# Substitutions in a nanobody against a Herbaspirillum huttiense protein kinase

The target was a protein kinase from Herbaspirillum huttiense; the sequence used may be a single domain of it.

Target sequence: MASTNKHKRISVSNAEAILADLAKWAAGEIGVKLTWAILEERHVFSRQALQAKPEIKAAYLVAKKNLAGGRAELKRDLAVSELSKDALLELKFLREQVREYERKEALWKRRWQQIAYHVRARGMQISKVDAPIPEGVLPPSERETAEILHLFNKEIPASGQV

Starting nanobody, the binder, numbered sequentially along the chain: EVQLVESGGGLVQAGGSLRLSCVASGIPVSRTFLAWYRQPPGNERDWVATIFKEDIYYADSVKGRFTVSRDNAKNTLYLQMNSLEPEDTATYYCWDNRRLIWGQGTLVTVSS

In silico complex, binder last:
Amino acid sequence: MASTNKHKRISVSNAEAILADLAKWAAGEIGVKLTWAILEERHVFSRQALQAKPEIKAAYLVAKKNLAGGRAELKRDLAVSELSKDALLELKFLREQVREYERKEALWKRRWQQIAYHVRARGMQISKVDAPIPEGVLPPSERETAEILHLFNKEIPASGQV
Amino acid sequence: EVQLVESGGGLVQAGGSLRLSCVASGIPVSRTFLAWYRQPPGNERDWVATIFKEDIYYADSVKGRFTVSRDNAKNTLYLQMNSLEPEDTATYYCWDNRRLIWGQGTLVTVSS
Repeated sequence: MASTNKHKRISVSNAEAILADLAKWAAGEIGVKLTWAILEERHVFSRQALQAKPEIKAAYLVAKKNLAGGRAELKRDLAVSELSKDALLELKFLREQVREYERKEALWKRRWQQIAYHVRARGMQISKVDAPIPEGVLPPSERETAEILHLFNKEIPASGQV
Repeated sequence: EVQLVESGGGLVQAGGSLRLSCVASGIPVSRTFLAWYRQPPGNERDWVATIFKEDIYYADSVKGRFTVSRDNAKNTLYLQMNSLEPEDTATYYCWDNRRLIWGQGTLVTVSS
């Protein structure tokens, strides 16, 4: 009965689960202490079976070394964090701006789809409405342009509603 | 979504060299627990190397001949294979240990 676990072979799926667990250890998601005894208890394989798999042994060594090194990394991060605080804030701001532009881009694409539908429904070619303003024609003033484009700041009407 | 895409495989003569690439999206290669595996024709996948941050470990069969590196700006993991032998013929895979995600693989054939 007890010897069955000592002779149990590690399947491909067992090895994958053990390797994923060790990656979580390395990321600091489980705890700060990792030993072969802990790994044996979590996965119910003998130490000999676990250590015989070179990929598991390598992953264990990587995770254990990274856990030991985390304290030194924290000290360096604290020393550098003063220089990078403004950069982190700028990254957050820029990411938010990118998300906002992506949202606006999606709305403008939807708006153009609706405009294209109605232009075609009236027998016009999109290429005629997407042409440059002819030379010698005065373009709309800045104020006139803002009024024309104002509706792009409004919610897009739902299809099928009036 | 996490995606791994291998490239750089091909036919090479014994003693030759080849560099494989694994372009990652959705994860940073600099801080992700990644591995190279290979599957010889008609056989199971074999572990080749593991990398996490600055720590790299190799299977005994490739130690000294293969080198793992990465380019963080391109978010790409590399496998430099030197002194290739016919026994190195396999489909090579990039693997995310944490998420259990495989790439589609790239075939390396080493001829005598």

Structures and binding outcomes alike were computed by prediction, and none of them was measured.

## Phe52Trp, Asp55Asn and Tyr57Met

The first candidate changed three CDR2 residues of the binder, and by the score it was level with the starting design, which stayed the incumbent. Phe52 had lain against Ala26, Val62 and Asn66 of the target; Trp52 kept these and added Ala27. Asn55 still touched Val62 and Lys65 but lost the salt bridge that Asp55 had made with Lys65. Met57 kept Ala58 and Val62 and lost Leu61. The binder's Lys53 also lost its hydrogen bond to Asn66. Gains and losses may have offset one another, though the individual effects cannot be separated.

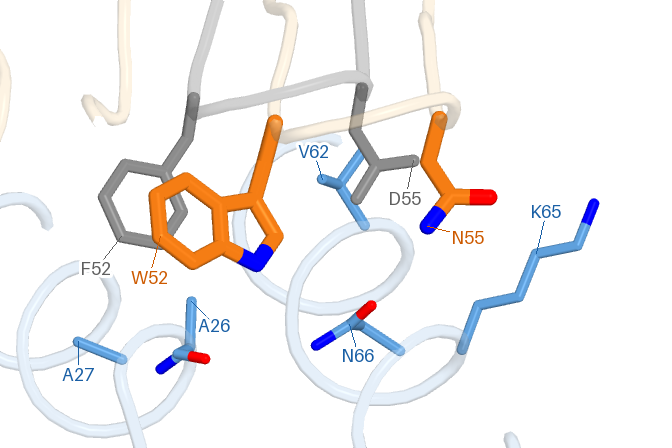
Phe52Trp and Asp55Asn, with the old side chains in gray, the new ones in orange and target residues including Ala26, Val62, Lys65 and Asn66 in blue. The close-ups each come from a single predicted structure, whose polar contacts are dashed; some don't hold up in repeat predictions, and the text doesn't count them.

## Arg98Lys

In CDR3, the Arg98Lys substitution was computed to be neither favorable nor unfavorable, and the incumbent was retained. Arg98 had rested on the target's Ala23 and Lys24 and formed a salt bridge with Glu29, a loop residue. Lys98 reproduced all of these contacts. The shared positive charge probably explains the match.

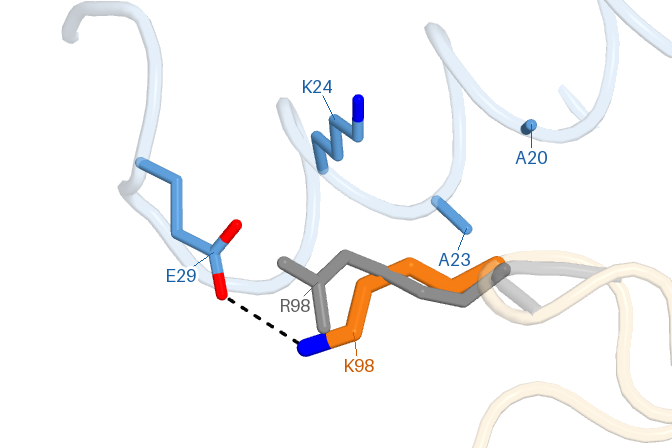
Arg98Lys beside target residues Ala23, Lys24 and Glu29.

## Phe52Ile

Tested alone, Phe52Ile in CDR2 underperformed the incumbent in silico by a large margin and was not carried forward. Phe52 had covered the target's Ala26, Val62 and Asn66. With Ile52 the complex could not be modelled reliably, so no replacement contacts can be described. Ile is nonpolar too, but it lacks the flat aromatic ring that Phe and Trp share, which may be what this position needs.

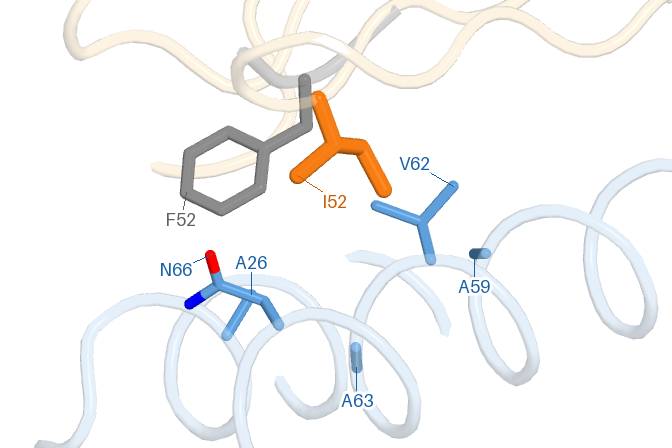
Phe52Ile near target residues Ala26, Val62 and Asn66, with the variant laid onto the earlier design's pose.

## Arg31Lys, Tyr57Lys and Asn97Arg

This candidate, with one substitution in each CDR, was far inferior by the score, and the incumbent stood. In the incumbent, Arg31 paired with the target's Glu73, Tyr57 packed against Ala58, Leu61 and Val62, and Asn97 lay only lightly against Leu19, Ala20 and Ala23. The variant's placement was too uncertain to yield contacts. Two added positive charges facing largely nonpolar surface could account for the drop, but the three substitutions were not separated.

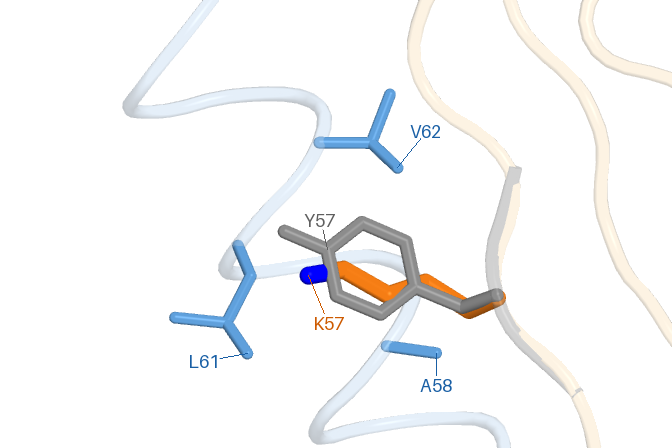
Tyr57Lys against target residues Ala58, Leu61 and Val62, with the variant laid onto the earlier design's pose.

## Asn97Ala

Asn97Ala, a single substitution in CDR3, outperformed the incumbent in silico and became the new incumbent. Ala97 kept the same light contact with the target's Leu19, Ala20 and Ala23 that Asn97 had made. Nearby, the binder's Arg98 gained packing on Glu29 but lost Ala23, and Phe33 lost Ala26. The contact list therefore does not itself show a gain; a small nonpolar side chain may simply suit this nonpolar patch better than a polar amide.

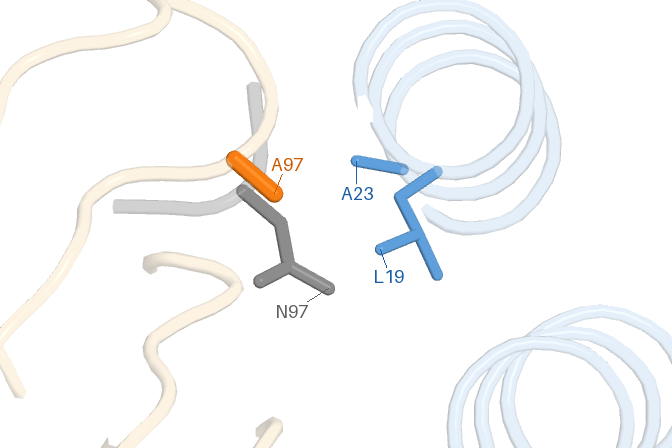
Asn97Ala beside target residues Leu19 and Ala23.

## Phe33Leu, Phe52Ile and Ala97Leu

Combining these substitutions across the three CDRs was computed to be strongly unfavorable, and the incumbent was kept. Phe33 had packed on the target's Ala23, Ala59 and Val62, Phe52 on Ala26, Val62 and Asn66, and Ala97 had touched its neighbors lightly. No dependable arrangement emerged for the variant. Phe52Ile had already fared very poorly alone, and losing a second aromatic ring may have added to the problem, but the shares of Phe33Leu and Ala97Leu remain unknown.

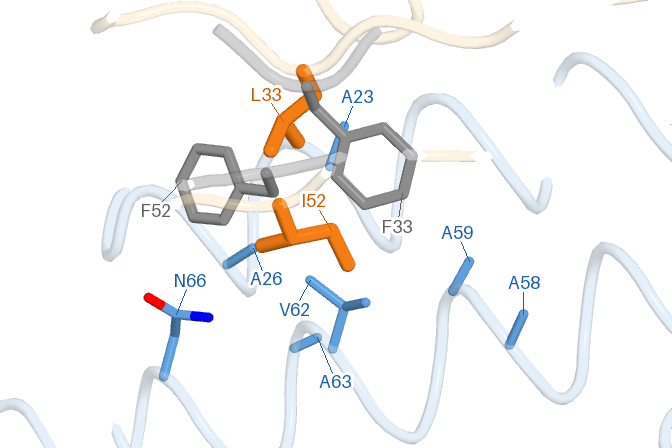
Phe52Ile and Phe33Leu near target residues Ala23, Ala26, Ala59 and Val62, with the variant laid onto the earlier design's pose.

## Phe33Tyr, Ala97Leu and Leu100Lys

Here one CDR1 and two CDR3 substitutions together left the candidate far behind the incumbent in silico, so none was retained. Before the change, Phe33 sat on the target's Ala23, Ala59 and Val62, while Leu100 packed on Glu16 and Ala20. Afterward the predicted interface was not trustworthy enough to read. A larger residue at 97 and added polarity at 33 and 100 are all plausible contributors, and this candidate cannot rank them.

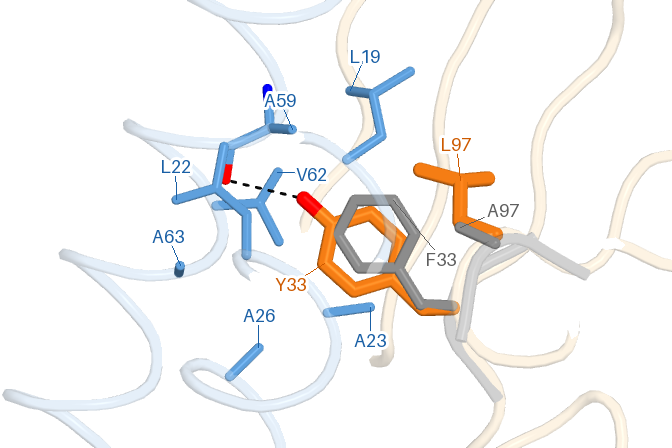
Phe33Tyr and Ala97Leu near target residues Leu19, Ala23, Ala59 and Val62.

## Leu100Ile

Leu100Ile, in CDR3, scored on a par with the incumbent, which was left unchanged. Leu100 had packed on the target's Glu16 and Ala20; Ile100 kept Ala20 but not Glu16. The two side chains are similar in size and both nonpolar, which probably explains the small effect.

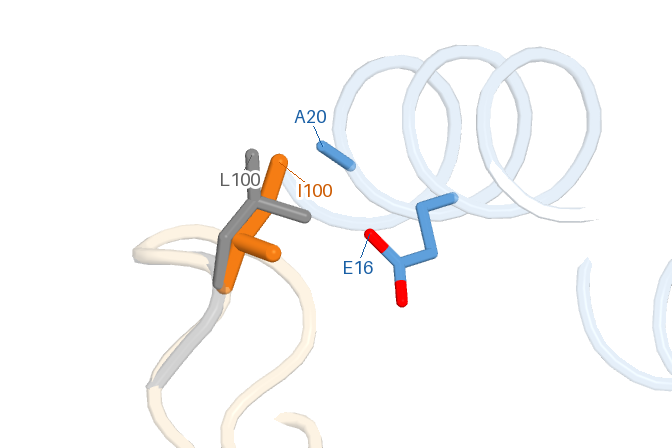
Leu100Ile beside target residues Glu16 and Ala20, with the old binder laid onto the new pose.

## Trp95Met

Replacing Trp95 of CDR3 with Met made no real difference by the score, and the incumbent remained in place. Trp95 had packed on the target's Glu16 and Leu19, whereas Met95 only grazed Leu19. Elsewhere in the binder, Phe33 regained Ala26 and Arg98 regained Ala23. Those contacts may have compensated for the smaller side chain.

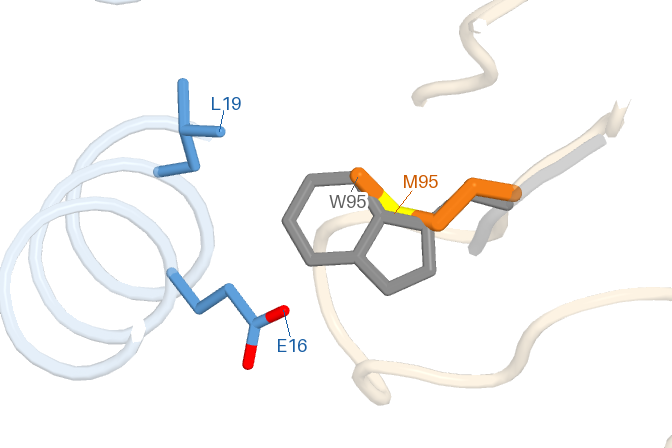
Trp95Met beside target residues Glu16 and Leu19.

## Tyr57Asp

Tyr57Asp, a lone CDR2 substitution, was far inferior to the incumbent by the score and was dropped. Tyr57 had packed against Ala58, Leu61 and Val62 on a target helix. The model gave no reliable position for Asp57. A short, negatively charged side chain is a poor match for this nonpolar surface, which is the likeliest reason.

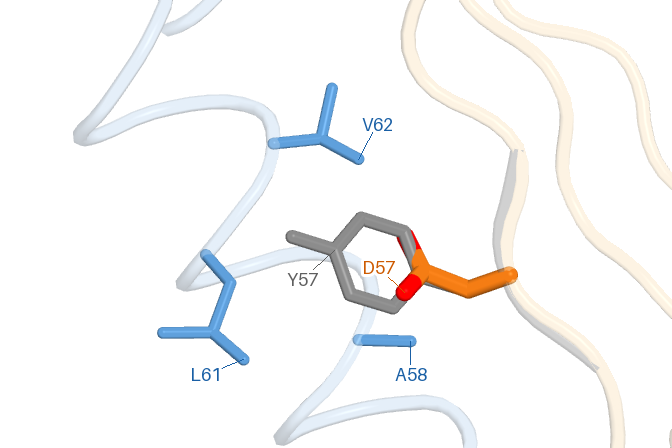
Tyr57Asp against target residues Ala58, Leu61 and Val62, with the variant laid onto the earlier design's pose.

## Phe33Trp

In CDR1, Phe33Trp was computed to be unfavorable, and the incumbent kept Phe33. The new Trp33 actually touched more of the target: it retained Ala23, Ala59 and Val62 and added Leu22 and Ala26. More contact did not bring a better prediction. Trp may be too bulky for the space that Phe fills, although the contacts do not show this directly.

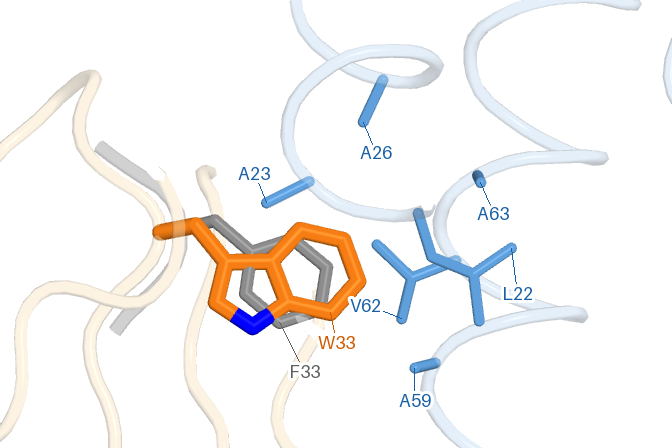
Phe33Trp among target residues Leu22, Ala23, Ala26, Ala59 and Val62.

## Trp95Asp, Arg98Ile and Leu100Ile

This trio of CDR3 substitutions fell far short of the incumbent in silico and was not adopted. Asp95 held no steady contact with the target, where Trp95 had packed on Glu16 and Leu19. Ile98 gave up Arg98's salt bridge with Glu29 and packed on Ala23 and Lys24 instead. Ile100 kept Glu16 but lost Ala20. Leu100Ile had been neutral alone, so suspicion falls on the other two; placing Asp95 near the target's like-charged Glu16 is one plausible fault.

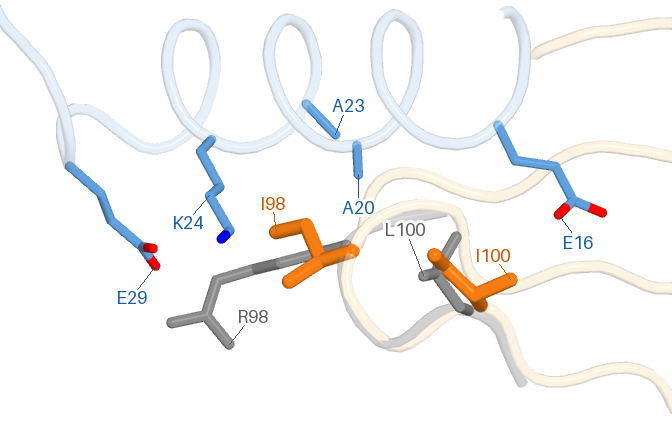
Arg98Ile and Leu100Ile near target residues Glu16, Ala20, Ala23, Lys24 and Glu29.

## Ala97Leu

Ala97Leu, now tested alone in CDR3, was inferior by the score, and Ala97 stayed. Leu97 packed more firmly on the target's Leu19 than Ala97 had, while Phe33 regained Ala26 and Arg98 regained Ala23. Despite these added contacts the prediction worsened, perhaps because the larger side chain crowds a tight spot.

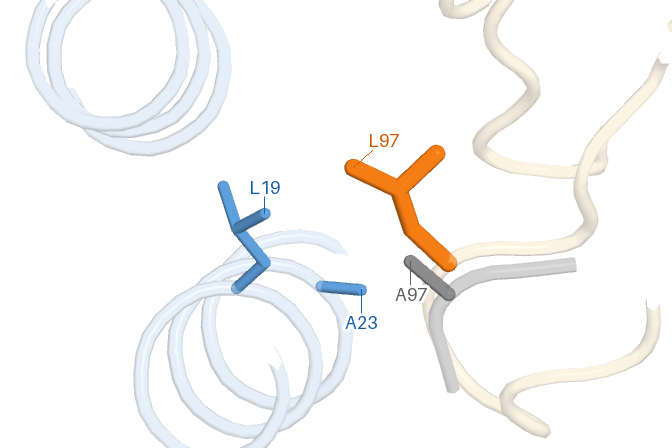
Ala97Leu beside target residues Leu19 and Ala23.

## Asp55Tyr, Arg98Ile and Leu100Gln

With one CDR2 and two CDR3 substitutions, this candidate was superior by the score and replaced the incumbent. Asp55 had bonded to the target's Lys65 and Asn66; Tyr55 instead packed on Val62, Lys65 and Asn66. Ile98 exchanged the salt bridge with Glu29 for packing on Ala23 and Lys24. Gln100 lost Ala20 but packed on Glu16 and hydrogen-bonded to its backbone, and the binder's Tyr57 gained a hydrogen bond to Lys65. Broader packing and new hydrogen bonds may together outweigh the lost salt bridges, but the credit cannot be divided.

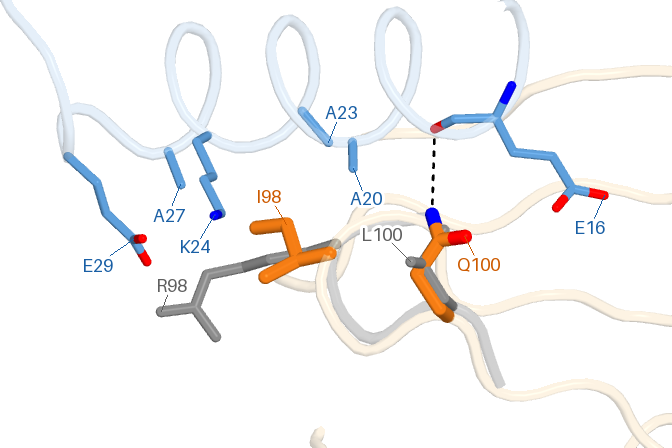
Arg98Ile and Leu100Gln near target residues Glu16, Ala23, Lys24 and Glu29.

## Tyr55Phe

Removing the hydroxyl of the new CDR2 residue, Tyr55Phe, left the score essentially where it was, and the incumbent kept Tyr55. Phe55 packed on the same target residues, Val62, Lys65 and Asn66. The aromatic ring, common to both, seems to matter more here than the hydroxyl.

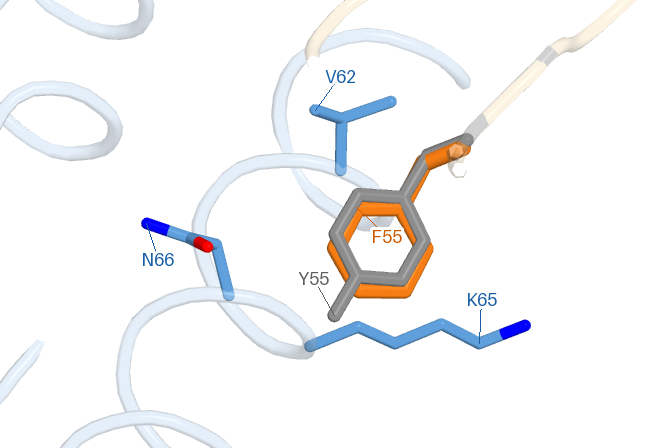
Tyr55Phe beside target residues Val62, Lys65 and Asn66.

## Thr50Asn

Thr50Asn, in CDR2, underperformed in silico and was set aside. Thr50 had made only slight contact with the target's Val62; Asn50 lightly touched Leu19, Glu55, Ala58 and Ala59. Binder framework residues gained contacts, Glu44 with Val12 and Arg45 through a salt bridge with Glu16. However, Gln100 lost its hydrogen bond to the Glu16 backbone, and Ile98 lost Lys24. The larger, more polar Asn may have disturbed these neighboring contacts.

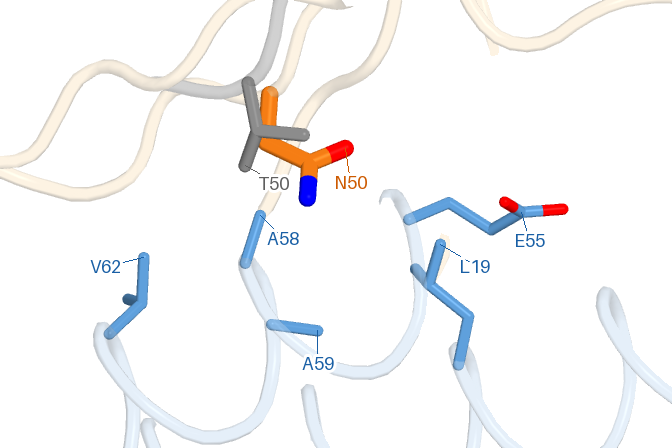
Thr50Asn near target residues Leu19, Glu55, Ala58, Ala59 and Val62.

## Lys53Tyr, Ile98Tyr and Gln100Arg

This candidate, altered once in CDR2 and twice in CDR3, was computed to be no better and no worse than the incumbent, which was kept. Tyr53 traded Lys53's hydrogen bond with the target's Asn66 for packing on Arg71. Tyr98 retained Ala23 and Lys24 and added packing and a hydrogen bond to Glu29. Arg100 gave up Glu16 for Ala17 and Ala20, while the binder's Trp102 picked up Glu16. The exchange of contacts looks roughly balanced, consistent with the unchanged score.

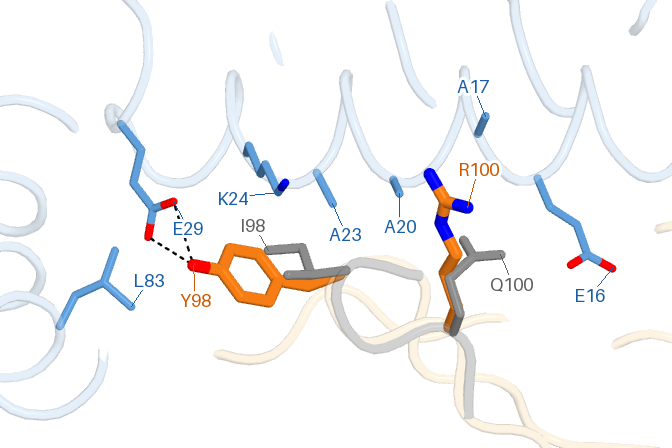
Ile98Tyr and Gln100Arg near target residues Glu16, Ala20, Ala23, Lys24 and Glu29, with the old binder laid onto the new pose.

## Final design

The overall best was the design carrying Asp55Tyr, Asn97Ala, Arg98Ile and Leu100Gln. It was far superior to the starting nanobody by the score, with moderate confidence in its predicted interface.

Final binder sequence: EVQLVESGGGLVQAGGSLRLSCVASGIPVSRTFLAWYRQPPGNERDWVATIFKEYIYYADSVKGRFTVSRDNAKNTLYLQMNSLEPEDTATYYCWDAIRQIWGQGTLVTVSS

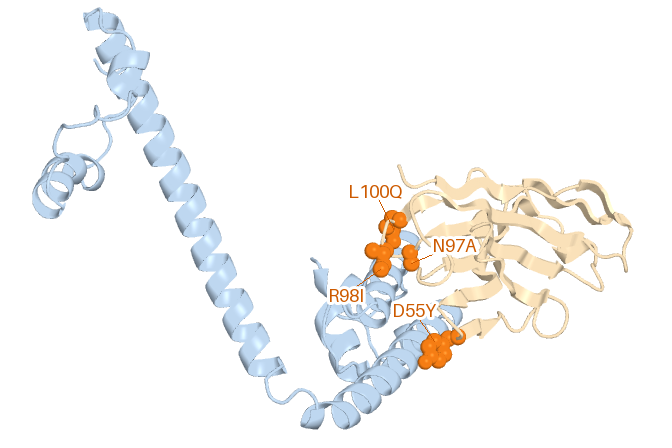
The whole final complex, with the target in pale blue, the binder in pale orange and the side chains that differ from the start as orange spheres.

## What this target wants from a binder

The predictions favor a largely nonpolar, aromatic binder surface against the target's helices. Phe33 and Phe52 cover Ala23, Ala26, Ala59 and Val62. At 33, Trp was worse despite wider contact; at 52, an aromatic ring is favored, since Ile alone failed badly while Trp was tolerated in a combination. Tyr57 suits Ala58, Leu61 and Val62, and Asp there should be avoided; Lys is also suspect, though it was tried only alongside other changes.

Position 97 favors a small side chain: Ala improved on Asn, and Leu was worse than Ala. Thr50 is better left alone than changed to Asn. At 55, Tyr and Phe scored alike beside Val62, Lys65 and Asn66, although Tyr's benefit over Asp was seen only in a combination.

The edge near Glu16, Lys24 and Glu29 is more forgiving. Position 98 accepted Arg or Lys, and Ile or Tyr within combinations. Position 100 accepted Leu or Ile, and Gln or Arg within combinations. Trp95 could become Met, whereas Asp95 appeared only in a failed combination and remains a doubtful choice next to Glu16. Across the site, added contacts alone did not guarantee a better prediction; fit and matching polarity appear to count for more.